# Antibody mutations against a HigB family toxin

A phenylalanine, large and hydrophobic, ends one strand of the target, a type II toxin-antitoxin system HigB family toxin from Bacteroidota.

Target sequence: MVVISKTILNHFGLSHSDAADALNEWYEAVKSADWNNLAEIKQTFNSVDYVKNNRYVFNIKGNRYRLVALIFFNVRTVYIKWIGTHAEYDKIENIATIDLKKL

Starting antibody Fv: VH: EVQLVQSGAEVKKPGESLKISCKGSGYNFEESITGWVRQMPGKGLEWMGVINLVIPFIRYSPSFQGQVTISADKSISTAYLQWSSLKASDTAMYYCARQVEENDEDDDDDERTVWGKGTTVTVSS VL: QSVLTQPPSASGTPGQRVTISCSGSSSFIRRNNLYWYQQLPGTAPKLFIYRSNKRPSGVPDRFSGSKSGTSASLAISGLRSEDEADYYCAALDRSLGQTVFGTGTKVTVL

The two are predicted to dock like this:
């Protein structure tokens, strides 16, 4: 998959040093993958959740962090929209429909 | 209601430039994908290209690469198709469409493709 | 571009079932969702089938889509005079990230 962009991962890793290696492992796994559907994503990341509107939620470093991405299978692209702690993620209202720019 | 409003009909001469518009409403245009389709008189539908505002990227059909420019202005929810130098063979109907990246896990009708009414372009020498 | 081939025309009398084929390579048809558009004379195309077999709200249930092997099909049960239109299949080519339209079929109601 094409991943956009590693910049958000690097910035989060600077402020959350314990996430940096897990985020790089996630990035490399996604970059190497060629997914066509949710079932194939789950073969790579069994804990991934689909929300709605091409929005996928990944667990990073077990249950400590959440990563929200848009995934477009037709163009093999993963767009990272948000990263935070599990607690910060739980405070997001209407993740299925919220304007992702406001995250 | 999801709508695409296209600019009015154009009558041009060969060698003139043209920019036609497609304004989206009733959806989040800034997180949208807009495609352009040509239909020559009495012919079928031809995909010209797409602008994805999410990733973002622009992709052209090989037949239209270098022949047209696709662009958008997010602030007014408008996509554009433009020519720097029209040819008589550019005479056609041009549609914009909201392209939906459908997901098998979704059942929402809001993910359907919707078309504009088209812009007639006539290029005559 | 990849080619999706349709018969140039199909016809029937009111009440008949009409089936339109959309042919491509078996790998292409199996890998991609198929779409069907109705185009009434002088109007923009309207989505009638998405994800190969699903209907949007407002499309009559006498329209059905399917796919198998090397082709997709649109079926019109209980043909009506208002069904006289051009019909196009389409697919999103996942390998090239491009939309492919079928050659189109004119349906005539006799």
């Amino acid at each position: 998959m094409v991943v956009i962009s590693k910049t958000i991962l690097n910035h989060f890793g600077l402020s959350h040093s314990d996430a940096a290696d897990a985020l790089n492992e996630w990035y490399e796994a996604v970059k190497s993958a060629d997914w066509n559907n949710l079932a194939e994503i789950k073969q790579t990341f069994n804990s991934v959740d689909y929300v709605k509107n091409n929005r996928y939620v990944f667990n990073i470093k077990g249950n400590r962090y959440r990563l929200v991405a848009l995934i477009f299978f037709n163009v093999r692209t993963v767009y990272i929209k948000w990263i935070g702690t599990h607690a910060e993620y739980d405070k997001i209202e209407n993740i299925a429909t919220i304007d992702l720019k406001k995250l | 209601e999801v709508q695409l409003v296209q600019s009015g009909a154009e009558v041009k001469k060969p060698g003139e430039s043209l920019k036609i518009s497609c304004k989206g409403s009733g959806y989040n245009f800034e997180e949208s994908i807009t495609g352009w389709v040509r239909q020559m008189p009495g012919k079928g539908l031809e995909w010209m290209g797409v602008i994805n505002l999410v990733i973002p990227f622009i992709r052209y059909s090989p037949s239209f690469q270098g022949q047209v420019t696709i662009s958008a202005d997010k602030s007014i929810s408008t996509a554009y198709l433009q020519w720097s130098s029209l040819k008589a063979s550019d005479t056609a109907m041009y549609y914009c469409a909201r392209q939906v990246e459908e997901n098998d896990e979704d059942d929402d009708d809001d993910e359907r493709t919707v078309w504009g009414k088209g812009t007639t372009v006539t290029v005559s020498s | 571009q990849s080619v999706l081939t349709q018969p140039p025309s199909a016809s029937g009398t009111p009440g008949q079932r009409v089936t339109i084929s959309c042919s491509g390579s078996s790998s292409f048809i199996r890998r991609n969702n198929l779409y069907w558009y109705q185009q009434l004379p002088g109007t923009a195309p309207k989505l009638f089938i998405y994800r190969s077999n699903k209907r949007p709200s407002g499309v009559p249930d006498r329209f059905s889509g399917s796919k198998s092997g090397t082709s997709a099909s649109l079926a019109i049960s209980g043909l009506r005079s208002e069904d006289e239109a051009d019909y196009y299949c389409a697919a999103l080519d996942r390998s090239l990230g491009q939309t492919v339209f079928g050659t189109g079929t004119k349906v005539t109601v006799l």

Effects on binding are presumably reasonable guesses from predicted structures; neither structures nor outcomes are measured. HC and LC mark the binder's heavy and light chains, each numbered sequentially rather than by an antibody scheme. Every mutant is built on the running best and compared with it, beginning with the starting design.

1. Q: What follows from HC p.Ile55Arg + p.Phe57Met + p.Asp106Tyr, spanning CDR-H2 and CDR-H3? A: The mutant ranks lower and is dropped. CDR-H2 gains a charge and loses a ring, while CDR-H3 does the reverse. Neither design is placed reliably on the target, so contacts cannot explain the result.

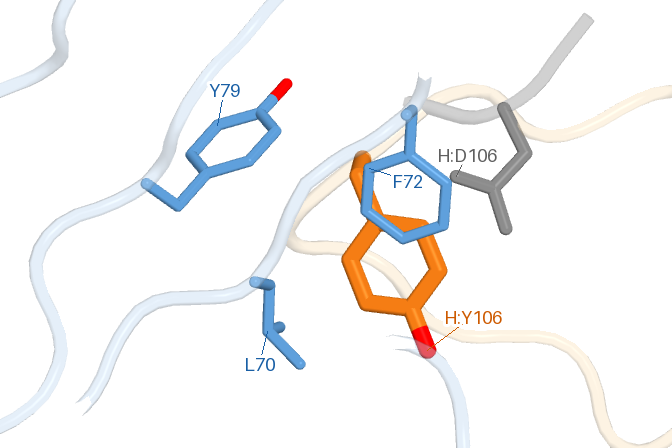
HC p.Asp106Tyr near target Leu70, Phe72 and Tyr79, old binder overlaid on the new pose, with the old side chain gray, the new orange and target residues blue. Here and below, any dashes link polar atoms that lie close in one sampled model; only those that persist from model to model count as bonds in the text.

2. Q: How does HC p.Asn52Leu + LC p.Gly97Arg fare? A: It is a predicted gain and becomes the running best. A credible pose emerges, with HC Leu52 (CDR-H2) against target Phe72 and LC Arg97 (CDR-L3) against target Arg76. Leucine plausibly suits an aromatic surface better than polar asparagine, though either mutation could be responsible.

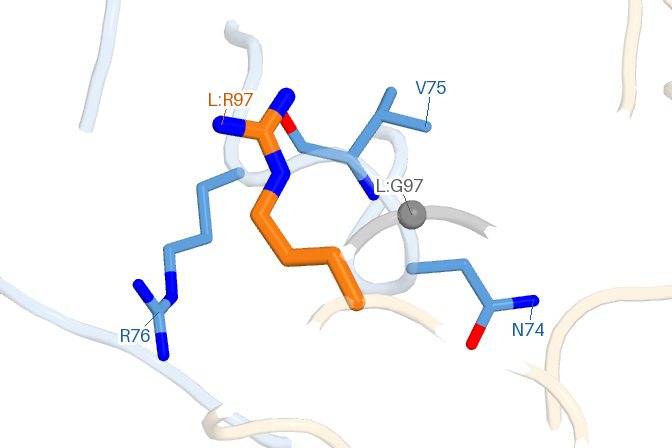
LC p.Gly97Arg beside target Asn74, Val75 and Arg76.

3. Q: What does shortening a CDR-H3 acid, HC p.Glu101Asp, do? A: The rank barely moves, and glutamate stays. Aspartate loses contact with target Asn54 but still rests against target Phe72, Phe73 and Asn74 and keeps the hydrogen bonds, including those to the backbone of the latter two. Either acid apparently reaches this loop.

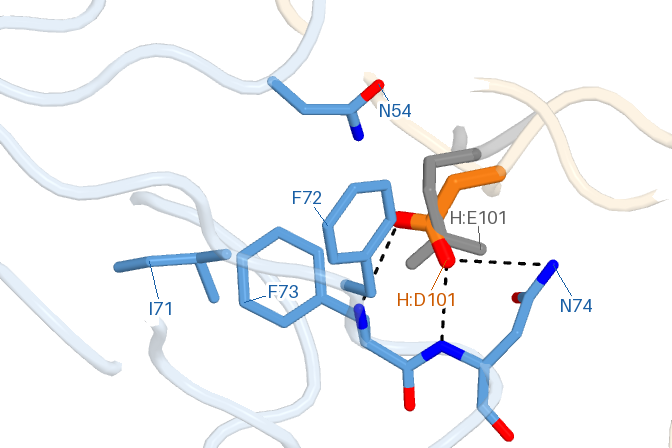
HC p.Glu101Asp with target Asn54, Phe72, Phe73 and Asn74.

4. Q: What comes of HC p.Ile33Phe in CDR-H1? A: It is expected to enhance affinity and is carried forward. Isoleucine only grazes target Asn74, whereas phenylalanine lies against target Phe72 and Val75, probably covering this hydrophobic patch more fully. LC Arg94 gains a hydrogen bond to the target Phe73 backbone, although some packing elsewhere is lost.

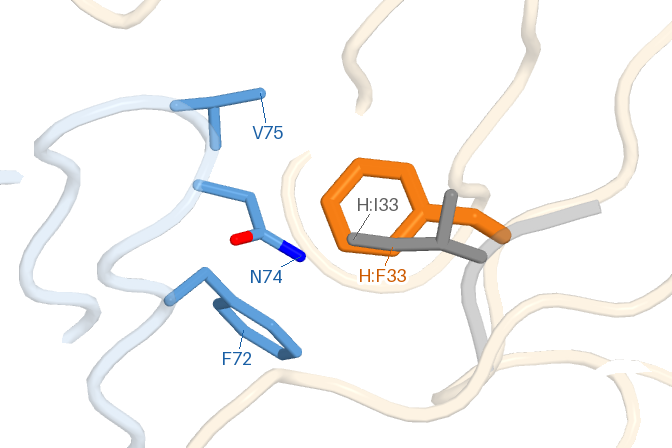
HC p.Ile33Phe near target Phe72, Asn74 and Val75.

5. Q: Where does HC p.Asn103Tyr + LC p.Ser95Gly, in CDR-H3 and CDR-L3, rank? A: Lower, so the running best stands. HC Asn103 hydrogen-bonds to target Tyr50 and Tyr56; tyrosine retains only packing against Tyr50. LC Gly95 loses serine's faint contact with target Arg76, and the binder shifts. The missing hydrogen bonds are a plausible, unisolated cause.

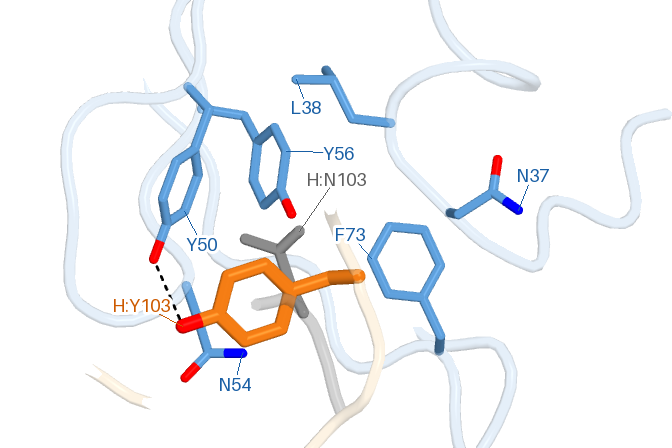
HC p.Asn103Tyr among target Tyr50, Tyr56 and Phe73.

6. Q: What is the effect of LC p.Ser52Ala in CDR-L2? A: Predicted binding is essentially unchanged, and serine is retained. Neither residue contacts the target consistently, so the hydroxyl seems to contribute little.

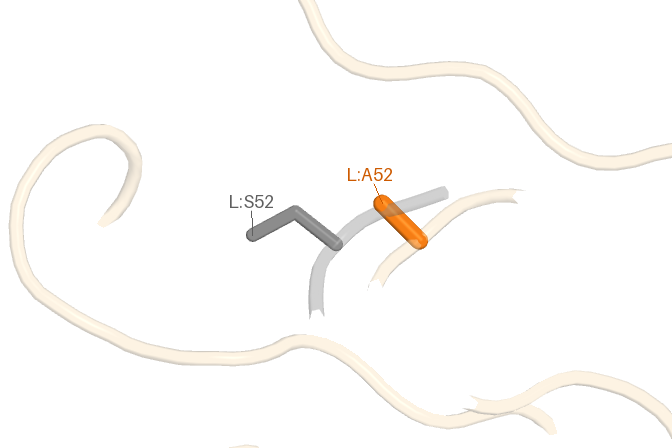
LC p.Ser52Ala, with no target residue near enough to draw.

7. Q: How does the aromatic pair HC p.Ile55Tyr + p.Glu101Phe compare? A: It is predicted to weaken binding and is discarded. HC Tyr55 keeps target Tyr79 but trades target Phe72 and Thr77 for Ile4. HC Phe101 touches only target Phe72, forfeiting the hydrogen bonds to Phe73 and Asn74. A phenyl ring cannot replace a carboxylate's polar bonds, although either mutation may contribute.

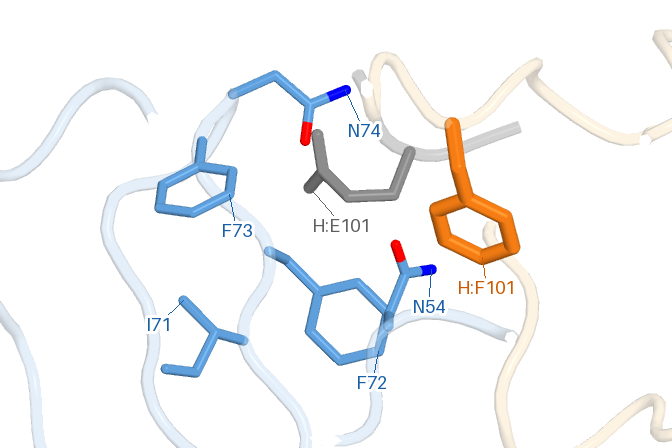
HC p.Glu101Phe beside target Phe72, Phe73 and Asn74.

8. Q: What happens with HC p.Glu102Thr in CDR-H3? A: It is about level by the score and is not adopted. Both side chains merely brush target Asn74, suggesting a tolerant position. New hydrogen bonds from LC Arg97 to target Thr77 and the Val75 backbone bring no evident benefit.

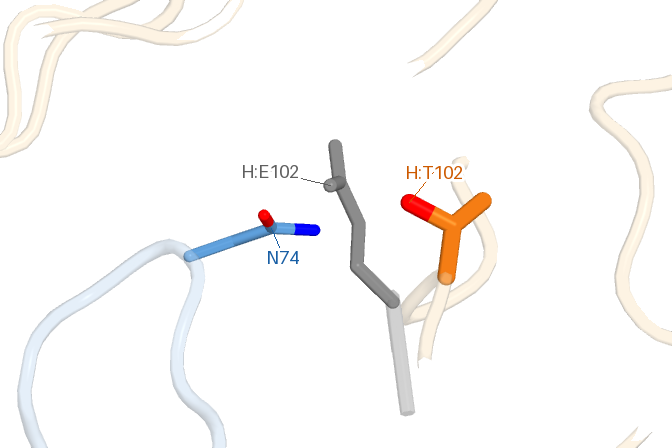
HC p.Glu102Thr next to target Asn74.

9. Q: What results from HC p.Leu52Ala + LC p.Arg94Leu? A: A large predicted loss, and neither is kept. The mutant has no reliable pose. Alanine is probably too short to cover target Phe72 as HC Leu52 does. In CDR-L3, leucine cannot reproduce LC Arg94's salt bridge with target Asp34 or its hydrogen bonding to target Asn36 and the Trp35 and Phe73 backbones. The two costs cannot be separated.

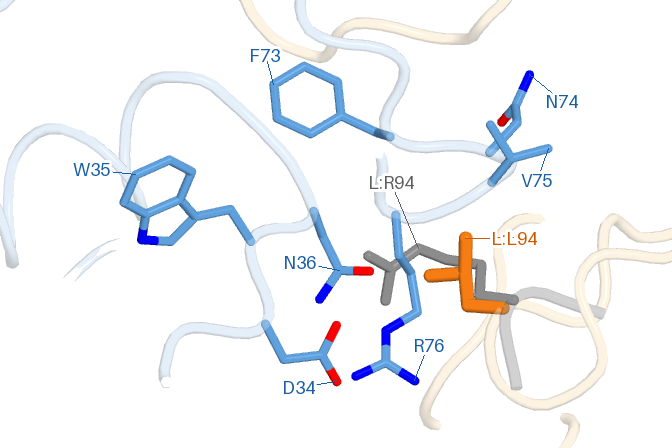
LC p.Arg94Leu, overlaid on the earlier design's pose, with target Asp34, Trp35, Asn36 and Phe73.

10. Q: What does removing a side chain, HC p.Asp106Gly, do? A: The mutant roughly ties with the running best, which stays. The aspartate's hydrogen bond and packing with target Tyr50 disappear, but HC Asp107 now bonds to that tyrosine. Neighbors in this acidic loop can apparently substitute for one another.

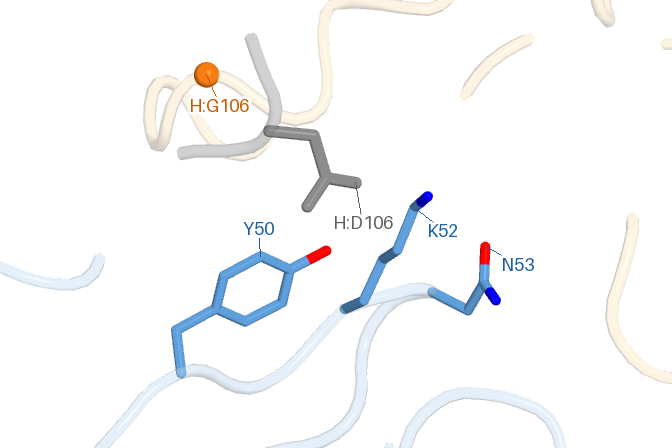
HC p.Asp106Gly near target Tyr50, Lys52 and Asn53.

11. Q: How does HC p.Phe33Trp + p.Leu52Ile + p.Asn103Trp perform? A: It is inferior by the score and is set aside. HC Trp33 keeps target Val75 but loses Phe72, which HC Ile52 still touches. HC Trp103 only skims target Leu38, Tyr50 and Tyr56, without asparagine's hydrogen bonds. The pose moves, perhaps to accommodate the bulkier rings, but no single mutation can be blamed.

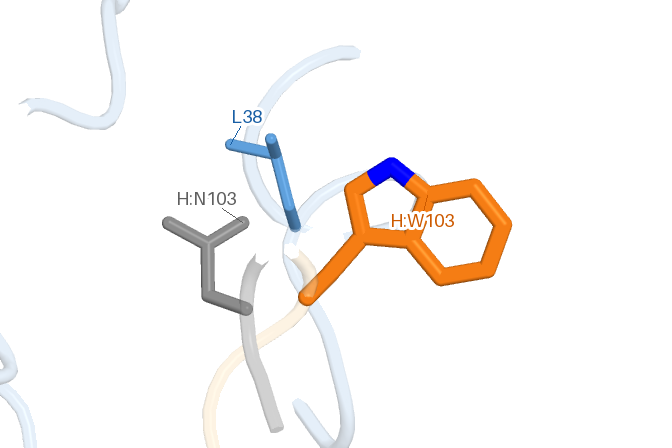
HC p.Asn103Trp near target Leu38, with the old binder overlaid on the new pose.

12. Q: What comes of HC p.Asn28Leu + p.Glu101Asp + p.Asp106Glu? A: It ranks far higher and becomes the running best. In CDR-H1, HC Leu28 lightly touches target Arg55 and Thr97, where asparagine has no stable contact. HC Asp101 keeps the bonds to the target Phe73 and Asn74 backbones, while HC Glu106 leaves target Tyr50. HC Asp104 gains a hydrogen bond to target Asn37 and HC Phe33 reaches target Asn74, but LC Arg94 loses its salt bridge. The loops may settle more favorably, yet these contacts do not clearly explain so large a gain or single out a mutation.

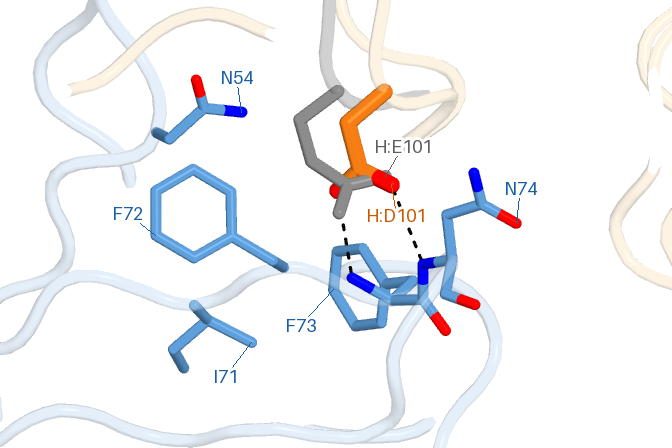
HC p.Glu101Asp alongside target Asn54, Phe72, Phe73 and Asn74.

13. Q: What follows from HC p.Asn103Glu + HC p.Asp108Trp + LC p.Arg94Asn? A: They are expected to reduce affinity sharply and are dropped. HC Glu103 loses asparagine's hydrogen bond to target Tyr56 and its packing against Phe73. HC Trp108 gives up a slight contact with target Lys52. LC Asn94 grazes target Asn74 instead of bonding to the Asn36 backbone. These losses may add up, despite a new salt bridge between HC Asp109 and target Lys52.

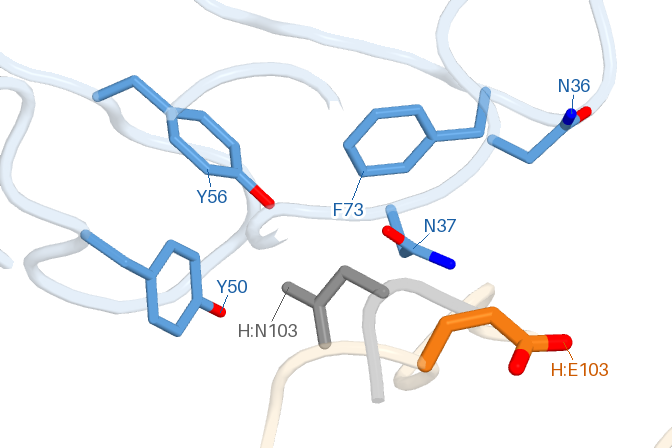
HC p.Asn103Glu with target Tyr50, Tyr56 and Phe73.

14. Q: How does HC p.Asp110His + LC p.Ser95Phe compare? A: It is a predicted loss, leaving the running best in place. HC position 110, in CDR-H3, has no lasting target contact either way, and LC Phe95 adds only a glancing touch on target Arg76. The cost may be indirect: HC Asp107 and LC Arg94 lose hydrogen bonds to target Tyr50 and Asn36, respectively, although HC Glu106 gains some.

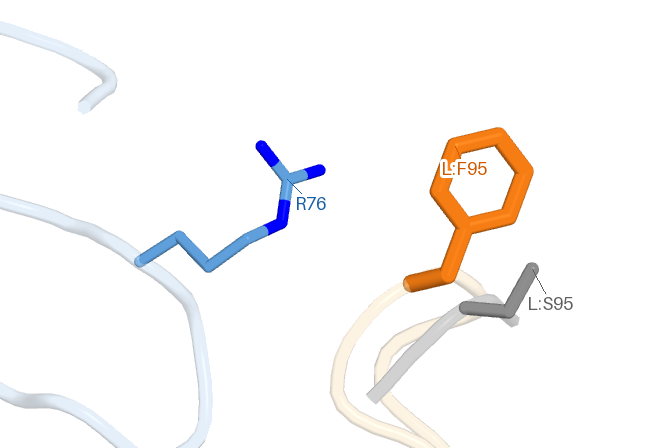
LC p.Ser95Phe near target Arg76, with the old binder overlaid on the new pose.

15. Q: What does LC p.Arg94Val do alone? A: It is predicted to weaken binding, so arginine stays. The hydrogen bond to the target Asn36 backbone vanishes, and valine finds no replacement contact. A long hydrogen-bond donor seems preferred here, consistent with the mutants containing leucine or asparagine at this position.

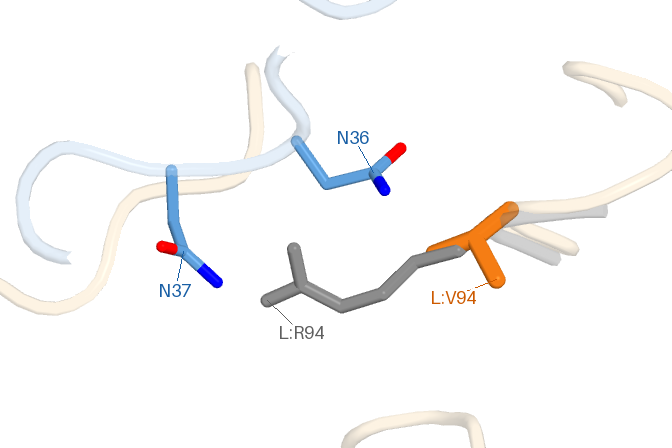
LC p.Arg94Val beside target Asn36 and Asn37.

16. Q: Where does HC p.Val54Ile + p.Asp110His + p.Glu111Gln stand? A: It ranks lower and is not kept. In CDR-H2, HC Ile54 retains target Leu70 and Phe72 but loses Tyr79. HC positions 110 and 111 make no consistent contact before or after, yet HC Asp104 lets go of target Asn37. Altered packing or CDR-H3's reduced negative charge could be responsible.

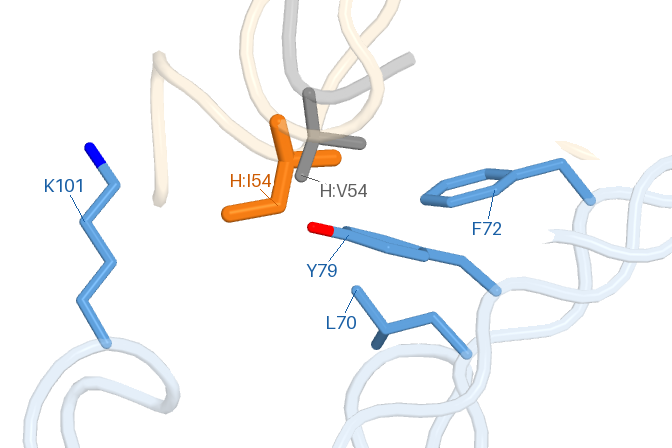
HC p.Val54Ile near target Leu70, Phe72 and Tyr79.

The overall best is mutant 12, carrying HC p.Asn28Leu + p.Ile33Phe + p.Asn52Leu + p.Glu101Asp + p.Asp106Glu and LC p.Gly97Arg. It ranks far above the start, with an interface predicted at moderate confidence.

Final sequence: VH: EVQLVQSGAEVKKPGESLKISCKGSGYLFEESFTGWVRQMPGKGLEWMGVILLVIPFIRYSPSFQGQVTISADKSISTAYLQWSSLKASDTAMYYCARQVDENDEEDDDDERTVWGKGTTVTVSS VL: QSVLTQPPSASGTPGQRVTISCSGSSSFIRRNNLYWYQQLPGTAPKLFIYRSNKRPSGVPDRFSGSKSGTSASLAISGLRSEDEADYYCAALDRSLRQTVFGTGTKVTVL

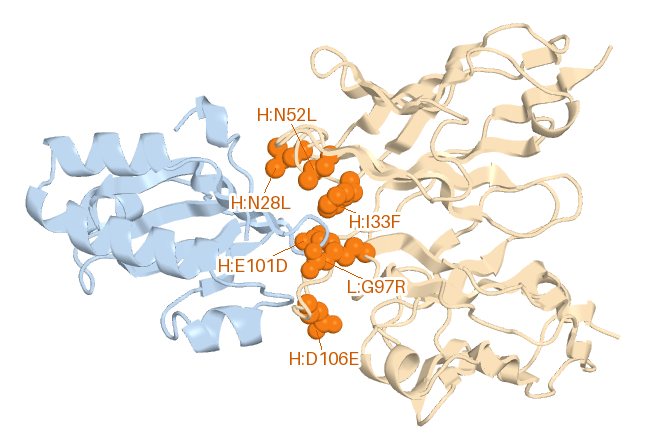
The final complex, target pale blue and binder pale orange, with side chains that differ from the start as orange spheres.

The predictions favor hydrophobic cover for target Phe72 and nearby Leu70, Val75 and Tyr79, supplied by HC Phe33, Leu52 and Val54; only Phe33's benefit is isolated. Around this patch they favor polar partners: an acid at HC 101 for the target Phe73 and Asn74 backbones, asparagine at HC 103 for target Tyr56, and arginine at LC 94 for the target Asn36 backbone. LC Arg97 lies against target Asn74 and Arg76 despite the like charge. HC Glu30 and Glu31, both untested, form modelled salt bridges with target Lys101 and Arg55, respectively.

The predictions argue against shorter or nonpolar residues at LC 94. From combined mutants only, they also disfavor alanine at HC 52, an aromatic ring at HC 101, and bulky or acidic residues at HC 103.